The starting design is a 67-residue helical minibinder against a PilZ domain-containing protein from Spirochaetota.

Target sequence: MWRISVLNKRSDNRRKQTRFSVDVDGFYYYGGKWVKCKIYDLNLDGAGLRLNQFFVKDDIIKLKFGIDDELNSIDSVVVNVNGPRIGVHFVNVDEFDVDFLRRVINSLSKRFKI

Starting design: MSEARRLFEEALRRKMRRARTMEQAEEVARKAFGFLDGSTELFSPEDYRAARELVDALYRRALRELQ

Backbone model:
Amino acid sequence: MWRISVLNKRSDNRRKQTRFSVDVDGFYYYGGKWVKCKIYDLNLDGAGLRLNQFFVKDDIIKLKFGIDDELNSIDSVVVNVNGPRIGVHFVNVDEFDVDFLRRVINSLSKRFKI
Amino acid sequence: MSEARRLFEEALRRKMRRARTMEQAEEVARKAFGFLDGSTELFSPEDYRAARELVDALYRRALRELQ
Repeated sequence: MWRISVLNKRSDNRRKQTRFSVDVDGFYYYGGKWVKCKIYDLNLDGAGLRLNQFFVKDDIIKLKFGIDDELNSIDSVVVNVNGPRIGVHFVNVDEFDVDFLRRVINSLSKRFKI
Repeated sequence: MSEARRLFEEALRRKMRRARTMEQAEEVARKAFGFLDGSTELFSPEDYRAARELVDALYRRALRELQ
């Protein structure tokens, strides 16, 4: 049984935002195709990813993820790197993206709180 | 050579070429070593060693060009 942990508050204190611990499959666009990755935390501002590819700070990554076969893409920028784990911040976020992110986070929270 | 090594080395060359300061080159090298050491399951011992050698070689070359 998988649970969302609020104890995973390792985000930058200066932002004072909580990322939710998740275990979600996602994809990043690389070499003309969508390549599978893992999303290990998520909030409205960004995500933590584990990739099988090398990235550095300021790289741009187009991500695709979602729930229940509703997948949507969002642009992101790499803000930290620790081995194969990277943190990204979402960019060019419009109202559709915010609504999508809220729906995804809300769904994940409900599934694992109950 | 494995696909993982080929993709890594391709990305490494591209990112090291973009480095315009010694500080940027060092960051690329540091993150490249971190990736290799955190992803050892993707590489045979031979490919891991070769990839590490390339990081070192490209970093040293970048330092010479940026000084």

All structures and binding effects described here come from computation, not experiment.

Two binder helices meet target loops 51–56 and 83–84 and the neighbouring strands. F8 and K15 on helix 1, with V28, K31, A32 and F35 on helix 2, surround target F54. Binder L42 rests against target N52. The binder's R14 hydrogen-bonds to target Y30, while its K15 and E41 form salt bridges with target D59 and R50, respectively.

## Round 1: K15D and F35E

K15 lies along target F54, F55 and V56 and pairs with D59, while F35 covers target N52, Q53, F54 and P84. After K15D and F35E, predicted affinity is far lower, and no reliable pose emerges. One new carboxylate would face acidic D59 and the other would replace a well-packed ring, so either could be responsible.

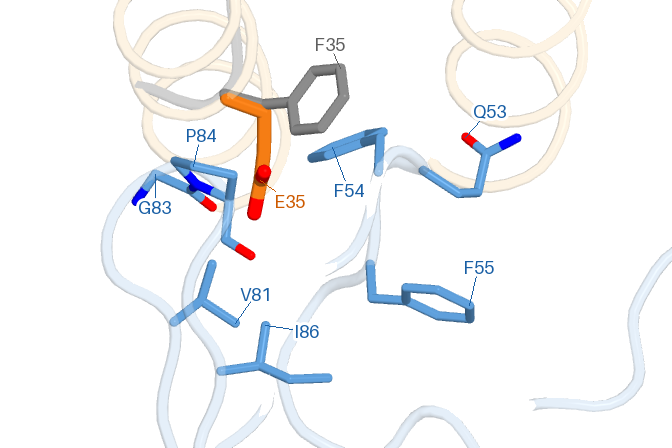
F35E overlaid on the earlier pose near target Q53, F54 and P84, with the old side chain gray, the new one orange and target residues blue. Each close-up shows one of several predicted models, with close polar atoms joined by dashes; a bond that most other predictions lack is treated as absent in the text.

## Round 2: A11I and K15N

A11 only grazes target Y30, Q53 and F54, and K15 holds the salt bridge to target D59. Carrying A11I and K15N, the binder is predicted to bind worse than the baseline. I11 makes fuller contact with those residues, but N15 hardly reaches the target, and R14 loses its hydrogen bond. The lost polar links probably outweigh the added packing.

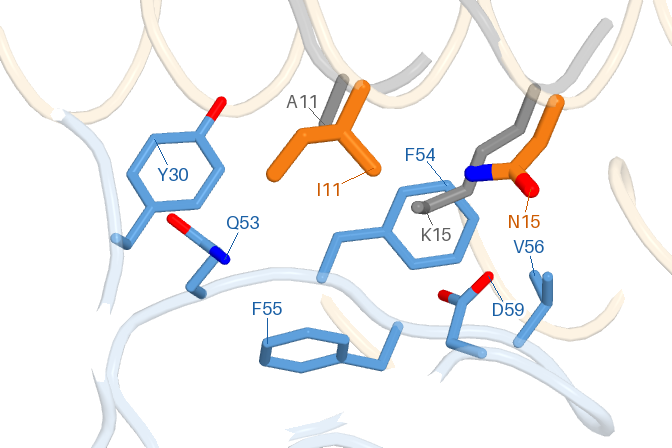
K15N and A11I beside target Y30, Q53, F54 and D59.

## Round 3: K31L and G34Q

K31 touches target F54, V56 and V81 and hydrogen-bonds to the V81 backbone. G34 skims target G83 and P84. With K31L and G34Q, modelled engagement improves, and the pair becomes the baseline.

L31 gives up the hydrogen bond but keeps the nonpolar contacts, which plausibly suit leucine. Q34 hydrogen-bonds to target N82 and the G83 backbone, and binder L12 now meets F54. Either mutation may contribute.

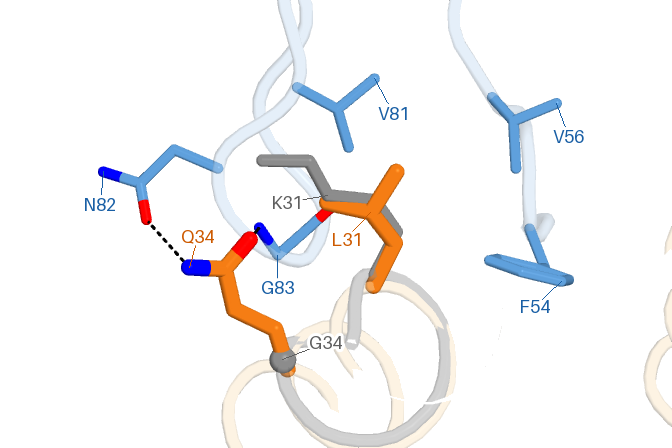
K31L and G34Q with target F54, V56, V81, N82 and G83.

## Round 4: F8K and G38H

F8 leans on target F54, and G38 brushes target R50 and P84. F8K with G38H likely makes a far poorer binder, with no dependable pose. Lysine trades an aromatic contact for a charge, and histidine may crowd a spot that glycine leaves open.

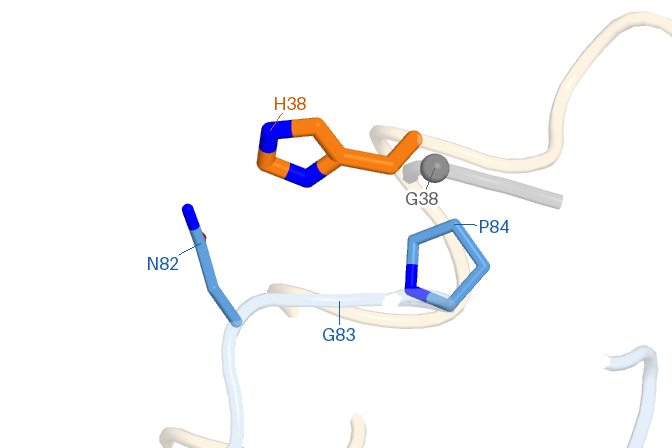
G38H near target N82, G83 and P84.

## Round 5: R18H and F35W

R18 has no stable target contact, whereas F35 now spans target N52, Q53, F54, G83 and P84. Under R18H and F35W, the interaction is predicted to be strongly disfavoured. The model finds no convincing pose. Tryptophan may be too large to fit between the loops, though R18H could also matter.

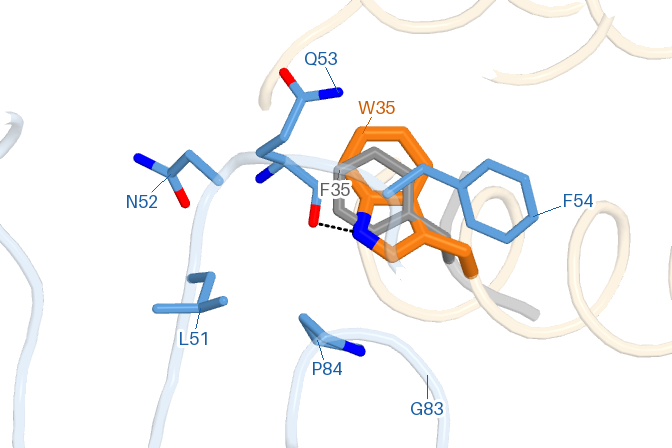
F35W among target N52, Q53, F54 and P84.

## Round 6: K15R and G38R

K15 links target F54, F55, V56 and D59, while G38 sits lightly by target R50 and P84. The binder bearing K15R and G38R is expected to hold the target far worse than the baseline.

R15 keeps the salt bridge and R38 hydrogen-bonds to target N82, but R15 loses F55 and binder L31 loses F54. The bulky arginines seem to disturb packing that a new hydrogen bond cannot replace.

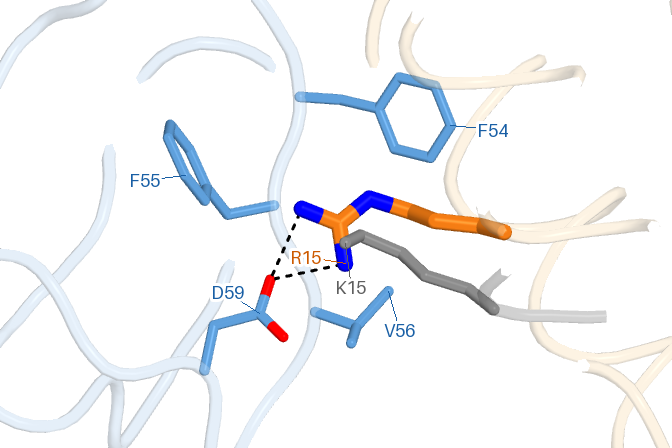
K15R beside target F54, F55, V56 and D59.

## Round 7: L7I and L12E

L7 grazes target Y30 and Q53, and L12 rests on target F54. After L7I and L12E, computed affinity drops sharply, and the pose is uncertain. A carboxylate against the F54 ring is a likelier cause than the conservative swap at position 7.

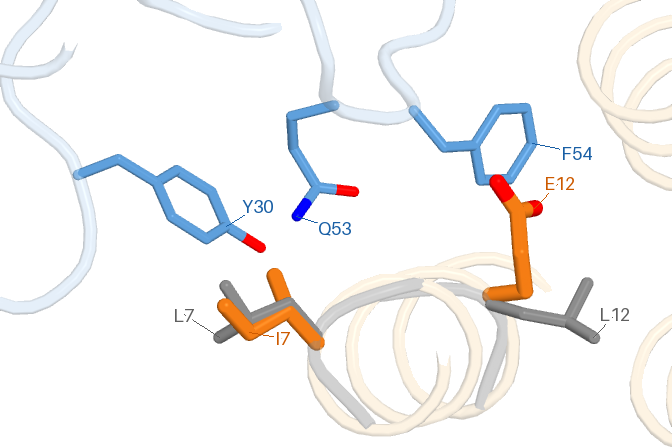
L7I and L12E overlaid on the earlier pose near target Y30, Q53 and F54.

## Round 8: Q34N and E41Y

Q34 hydrogen-bonds to target N82 and G83, and E41 pairs with target R50. Carrying Q34N and E41Y, the binder is predicted to bind less well than the baseline. Y41 exchanges the salt bridge for a hydrogen bond to target N52. N34, one methylene shorter than glutamine, only skims G83 and appears unable to reach its hydrogen-bond partners.

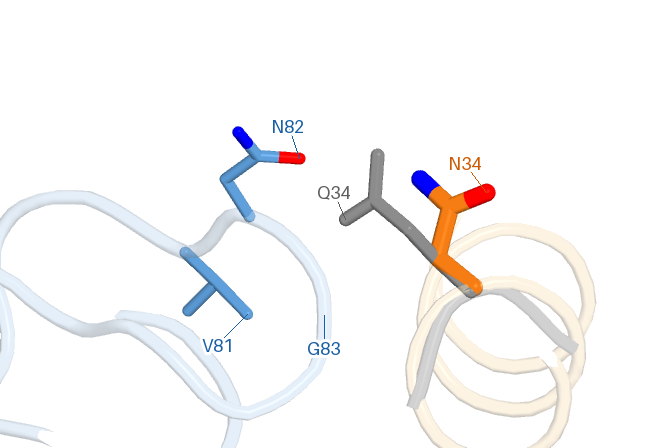
Q34N near target V81, N82 and G83.

## Round 9: L12Y and E41Y

L12 contacts target F54, and E41 again starts paired with target R50. With L12Y and E41Y, predicted engagement improves, and both mutations enter the baseline.

Y12 stays against F54, where a ring may offer a broader surface, and Y41 again bonds to target N52. Since E41Y appears in both rounds, the loss in round 8 more likely comes from Q34N.

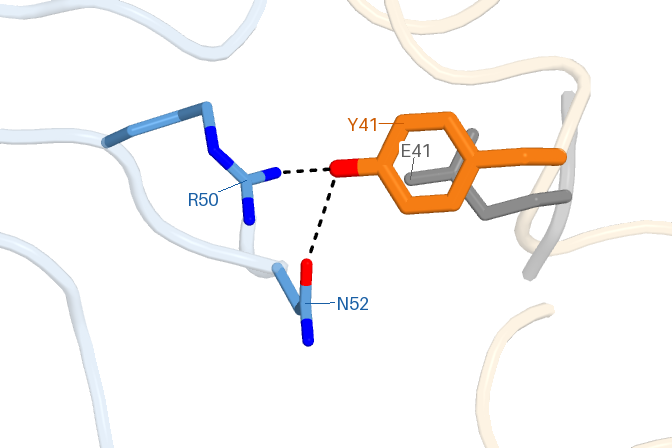
E41Y with target R50 and N52.

## Round 10: L7M and F35Q

L7 is at the margin by target Y30 and Q53, while F35 bridges the two target loops. L7M with F35Q likely gives a much weaker binder, and no trustworthy pose results. A flexible, polar glutamine probably cannot replace the flat ring against target F54 and P84.

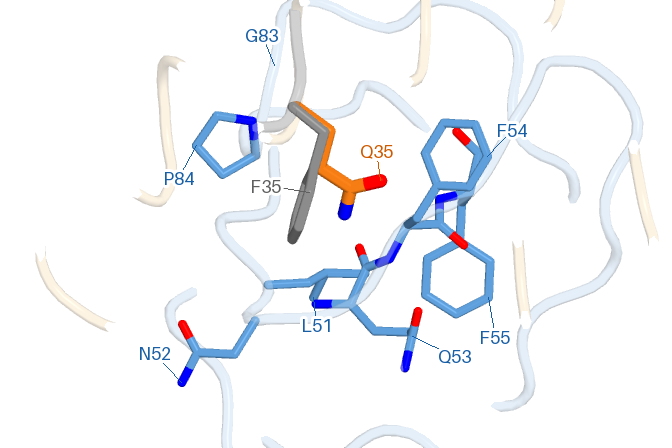
F35Q overlaid on the earlier pose near target N52, Q53, F54 and P84.

## Round 11: F35R and L42N

Both F35 and L42 touch target N52, and F35 also covers Q53, F54 and P84. With F35R and L42N, modelled binding is heavily disfavoured and lacks a settled pose. Both mutations make a hydrophobic contact polar, and burying arginine's charge may be especially costly.

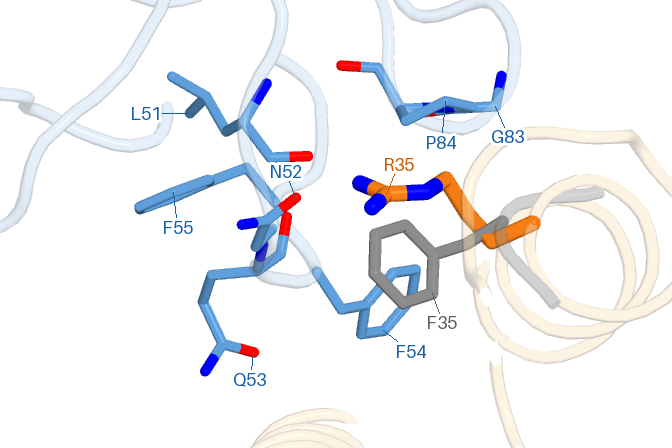
F35R overlaid on the earlier pose near target N52, Q53, F54 and P84.

## Round 12: Y12N and G38L

Y12 lies against target F54, and G38 just brushes target P84. The binder bearing Y12N and G38L is predicted to attach far more weakly than the baseline, with no reliable pose. Asparagine offers F54 little nonpolar surface. Leucine is also the third larger residue at position 38 to accompany a steep loss, which suggests limited room, though none is tested alone.

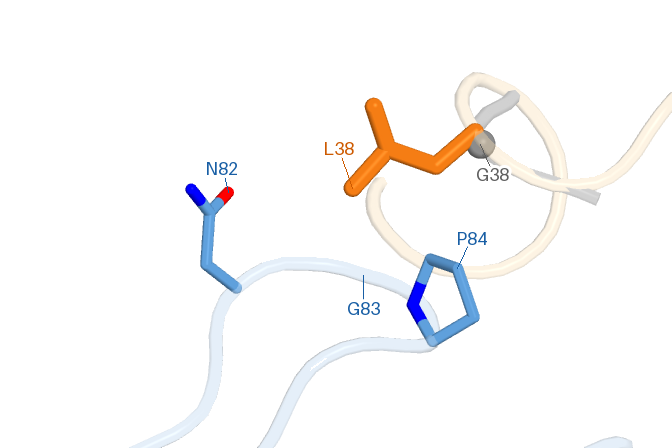
G38L overlaid on the earlier pose near target N82, G83 and P84.

## Round 13: Q34G and T40G

Q34 bonds to target N82 and G83, while T40 has no lasting target contact. After Q34G and T40G, predicted affinity is lower. G34 merely grazes target G83 and P84, and G40 stays out of contact. This supports a role for the glutamine's hydrogen bonds, although extra glycines may also loosen helix 2.

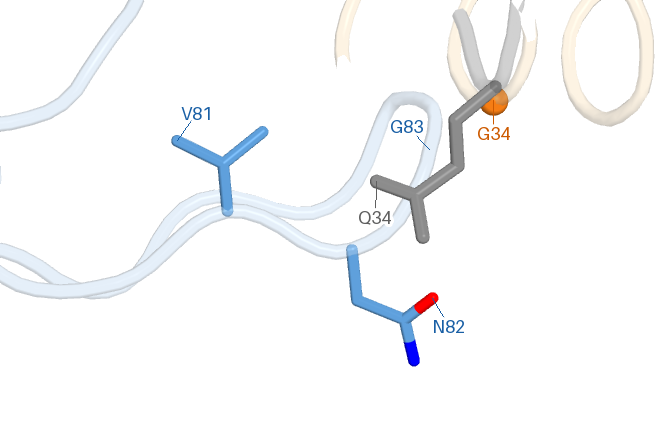
Q34G near target V81, N82 and G83.

## Round 14: Q34I and F35M

Q34 engages target N82 and G83, and its neighbour F35 sits against target F54 and P84. Carrying Q34I and F35M, the binder is expected to bind far worse than the baseline, and its placement is uncertain. Isoleucine's side chain cannot hydrogen-bond, and methionine lacks the ring's shape, so hydrophobicity alone seems insufficient for this pair.

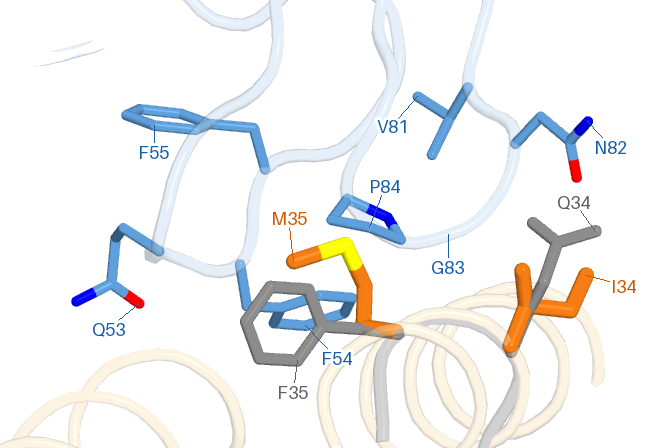
F35M and Q34I overlaid on the earlier pose near target F54, N82, G83 and P84.

## Round 15: Y12L and Q24E

Y12 touches target F54, and Q24 makes no regular target contact. With Y12L and Q24E, computed engagement is reduced. L12 still meets F54 and E24 stays clear, so the contacts do not explain the loss. It fits a preference for tyrosine at position 12, but the added charge could contribute.

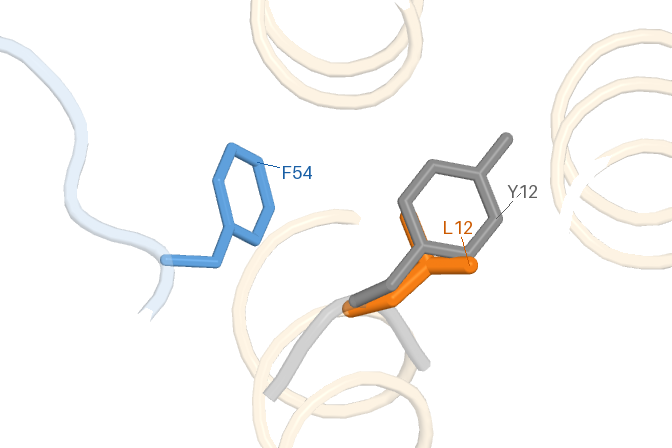
Y12L against target F54.

## Round 16: K15Y and E26R

K15 runs along target F54, F55 and V56 to its salt bridge with D59, while E26 has no persistent target contact. K15Y with E26R likely makes a better binder, and both are carried forward.

Y15 keeps the nonpolar contacts and both touches and hydrogen-bonds to D59. The binder's L7 gains a backbone hydrogen bond with target Q53. Tyrosine seems to suit a hydrophobic patch with an acidic edge, though R26, still out of contact, could help indirectly.

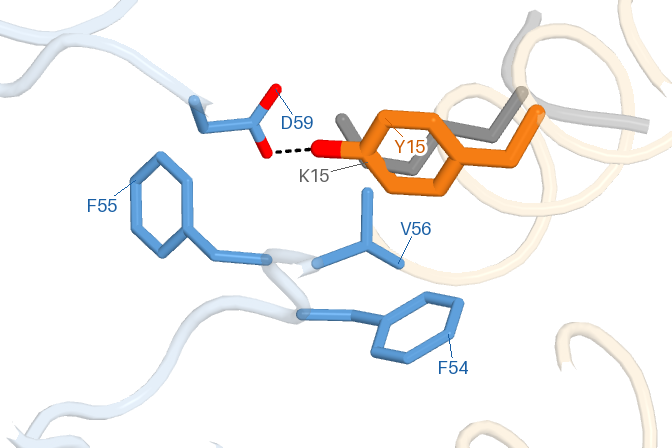
K15Y with target F54, F55, V56 and D59.

## Round 17: L7E and Y15K

L7 has its backbone hydrogen bond with target Q53, and Y15 covers target F54, F55, V56 and D59. Under L7E and Y15K, the interaction is predicted to be disfavoured. E7 hydrogen-bonds to Q53, and K15 restores the salt bridge. With R26 still present, this points to the tyrosine as the source of the previous gain, although L7E clouds the comparison.

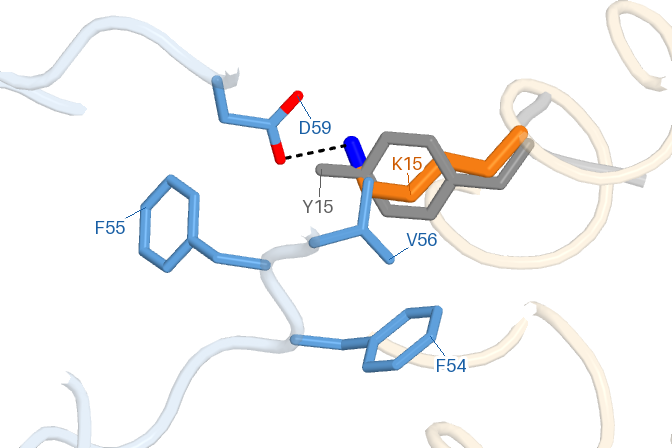
Y15K beside target F54, F55, V56 and D59.

## Round 18: A11Y and Y15R

A11 lies just within reach of target Y30, Q53 and F54, and Y15 bonds to target D59. The binder bearing A11Y and Y15R is predicted to grip far worse than the baseline, with no credible pose. Tyrosine may overfill position 11, and arginine at 15 may fit poorly, as round 6 also suggests.

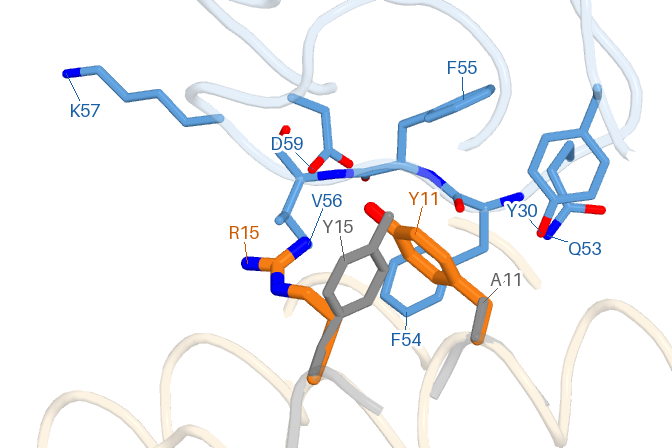
Y15R and A11Y overlaid on the earlier pose near target Y30, Q53, F54 and D59.

## Round 19: A32Y and Q34Y

A32 sits against target F54, and Q34 bonds to target N82 and G83. After A32Y and Q34Y, modelled affinity is much lower, and no pose is well supported. A ring probably clashes where a methyl group already reaches F54, and Y34 is unlikely to reproduce the glutamine's hydrogen bonds.

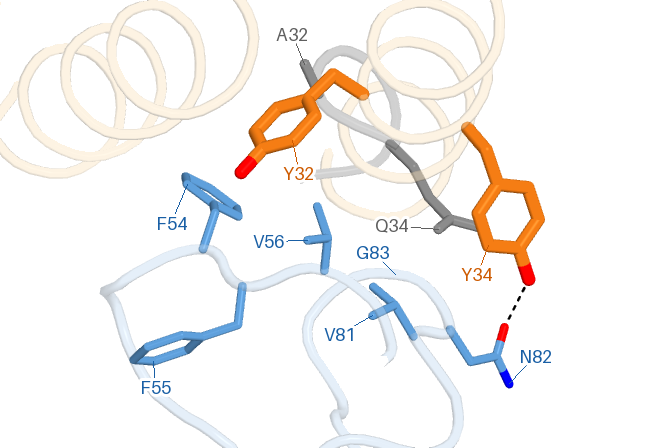
Q34Y and A32Y near target F54, V81, N82 and G83.

## The resulting design and what the target favours

The best design is the baseline from round 16, carrying L12Y, K15Y, E26R, K31L, G34Q and E41Y. It is predicted to bind far better than the start, with a confidently modelled interface.

Final design: MSEARRLFEEAYRRYMRRARTMEQAREVARLAFQFLDGSTYLFSPEDYRAARELVDALYRRALRELQ

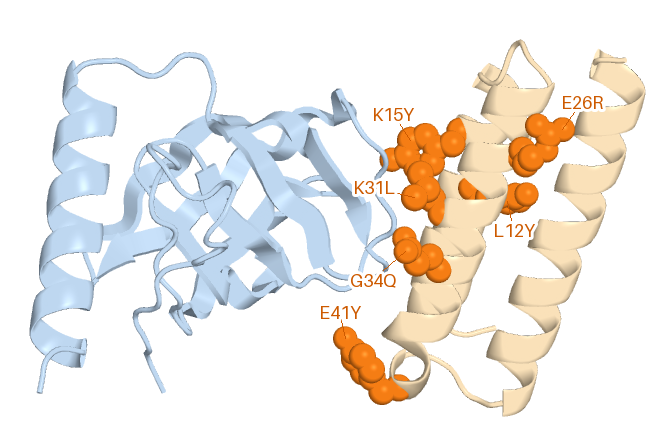
The final complex, with the target pale blue, the binder pale orange and side chains that differ from the start as orange spheres.

The predictions favour a close-fitting nonpolar enclosure around target F54, built from binder F8, Y12, Y15, L31, A32 and F35. Phenylalanine looks especially important at 35, where every replacement accompanies a large predicted loss. Position 15 favours tyrosine, which joins that packing to a hydrogen bond with target D59.

At the edge, the predictions favour a glutamine at 34, long enough to reach target N82 and the G83 backbone. They accommodate Y41, which in the final model hydrogen-bonds to target R50 and N52, alongside binder L42.

Because mutations come in pairs, these individual preferences remain inferences. The predictions argue against charged or small polar residues at binder positions 8, 12 and 35, against shortening Q34, and against adding bulk at A11, A32 or G38.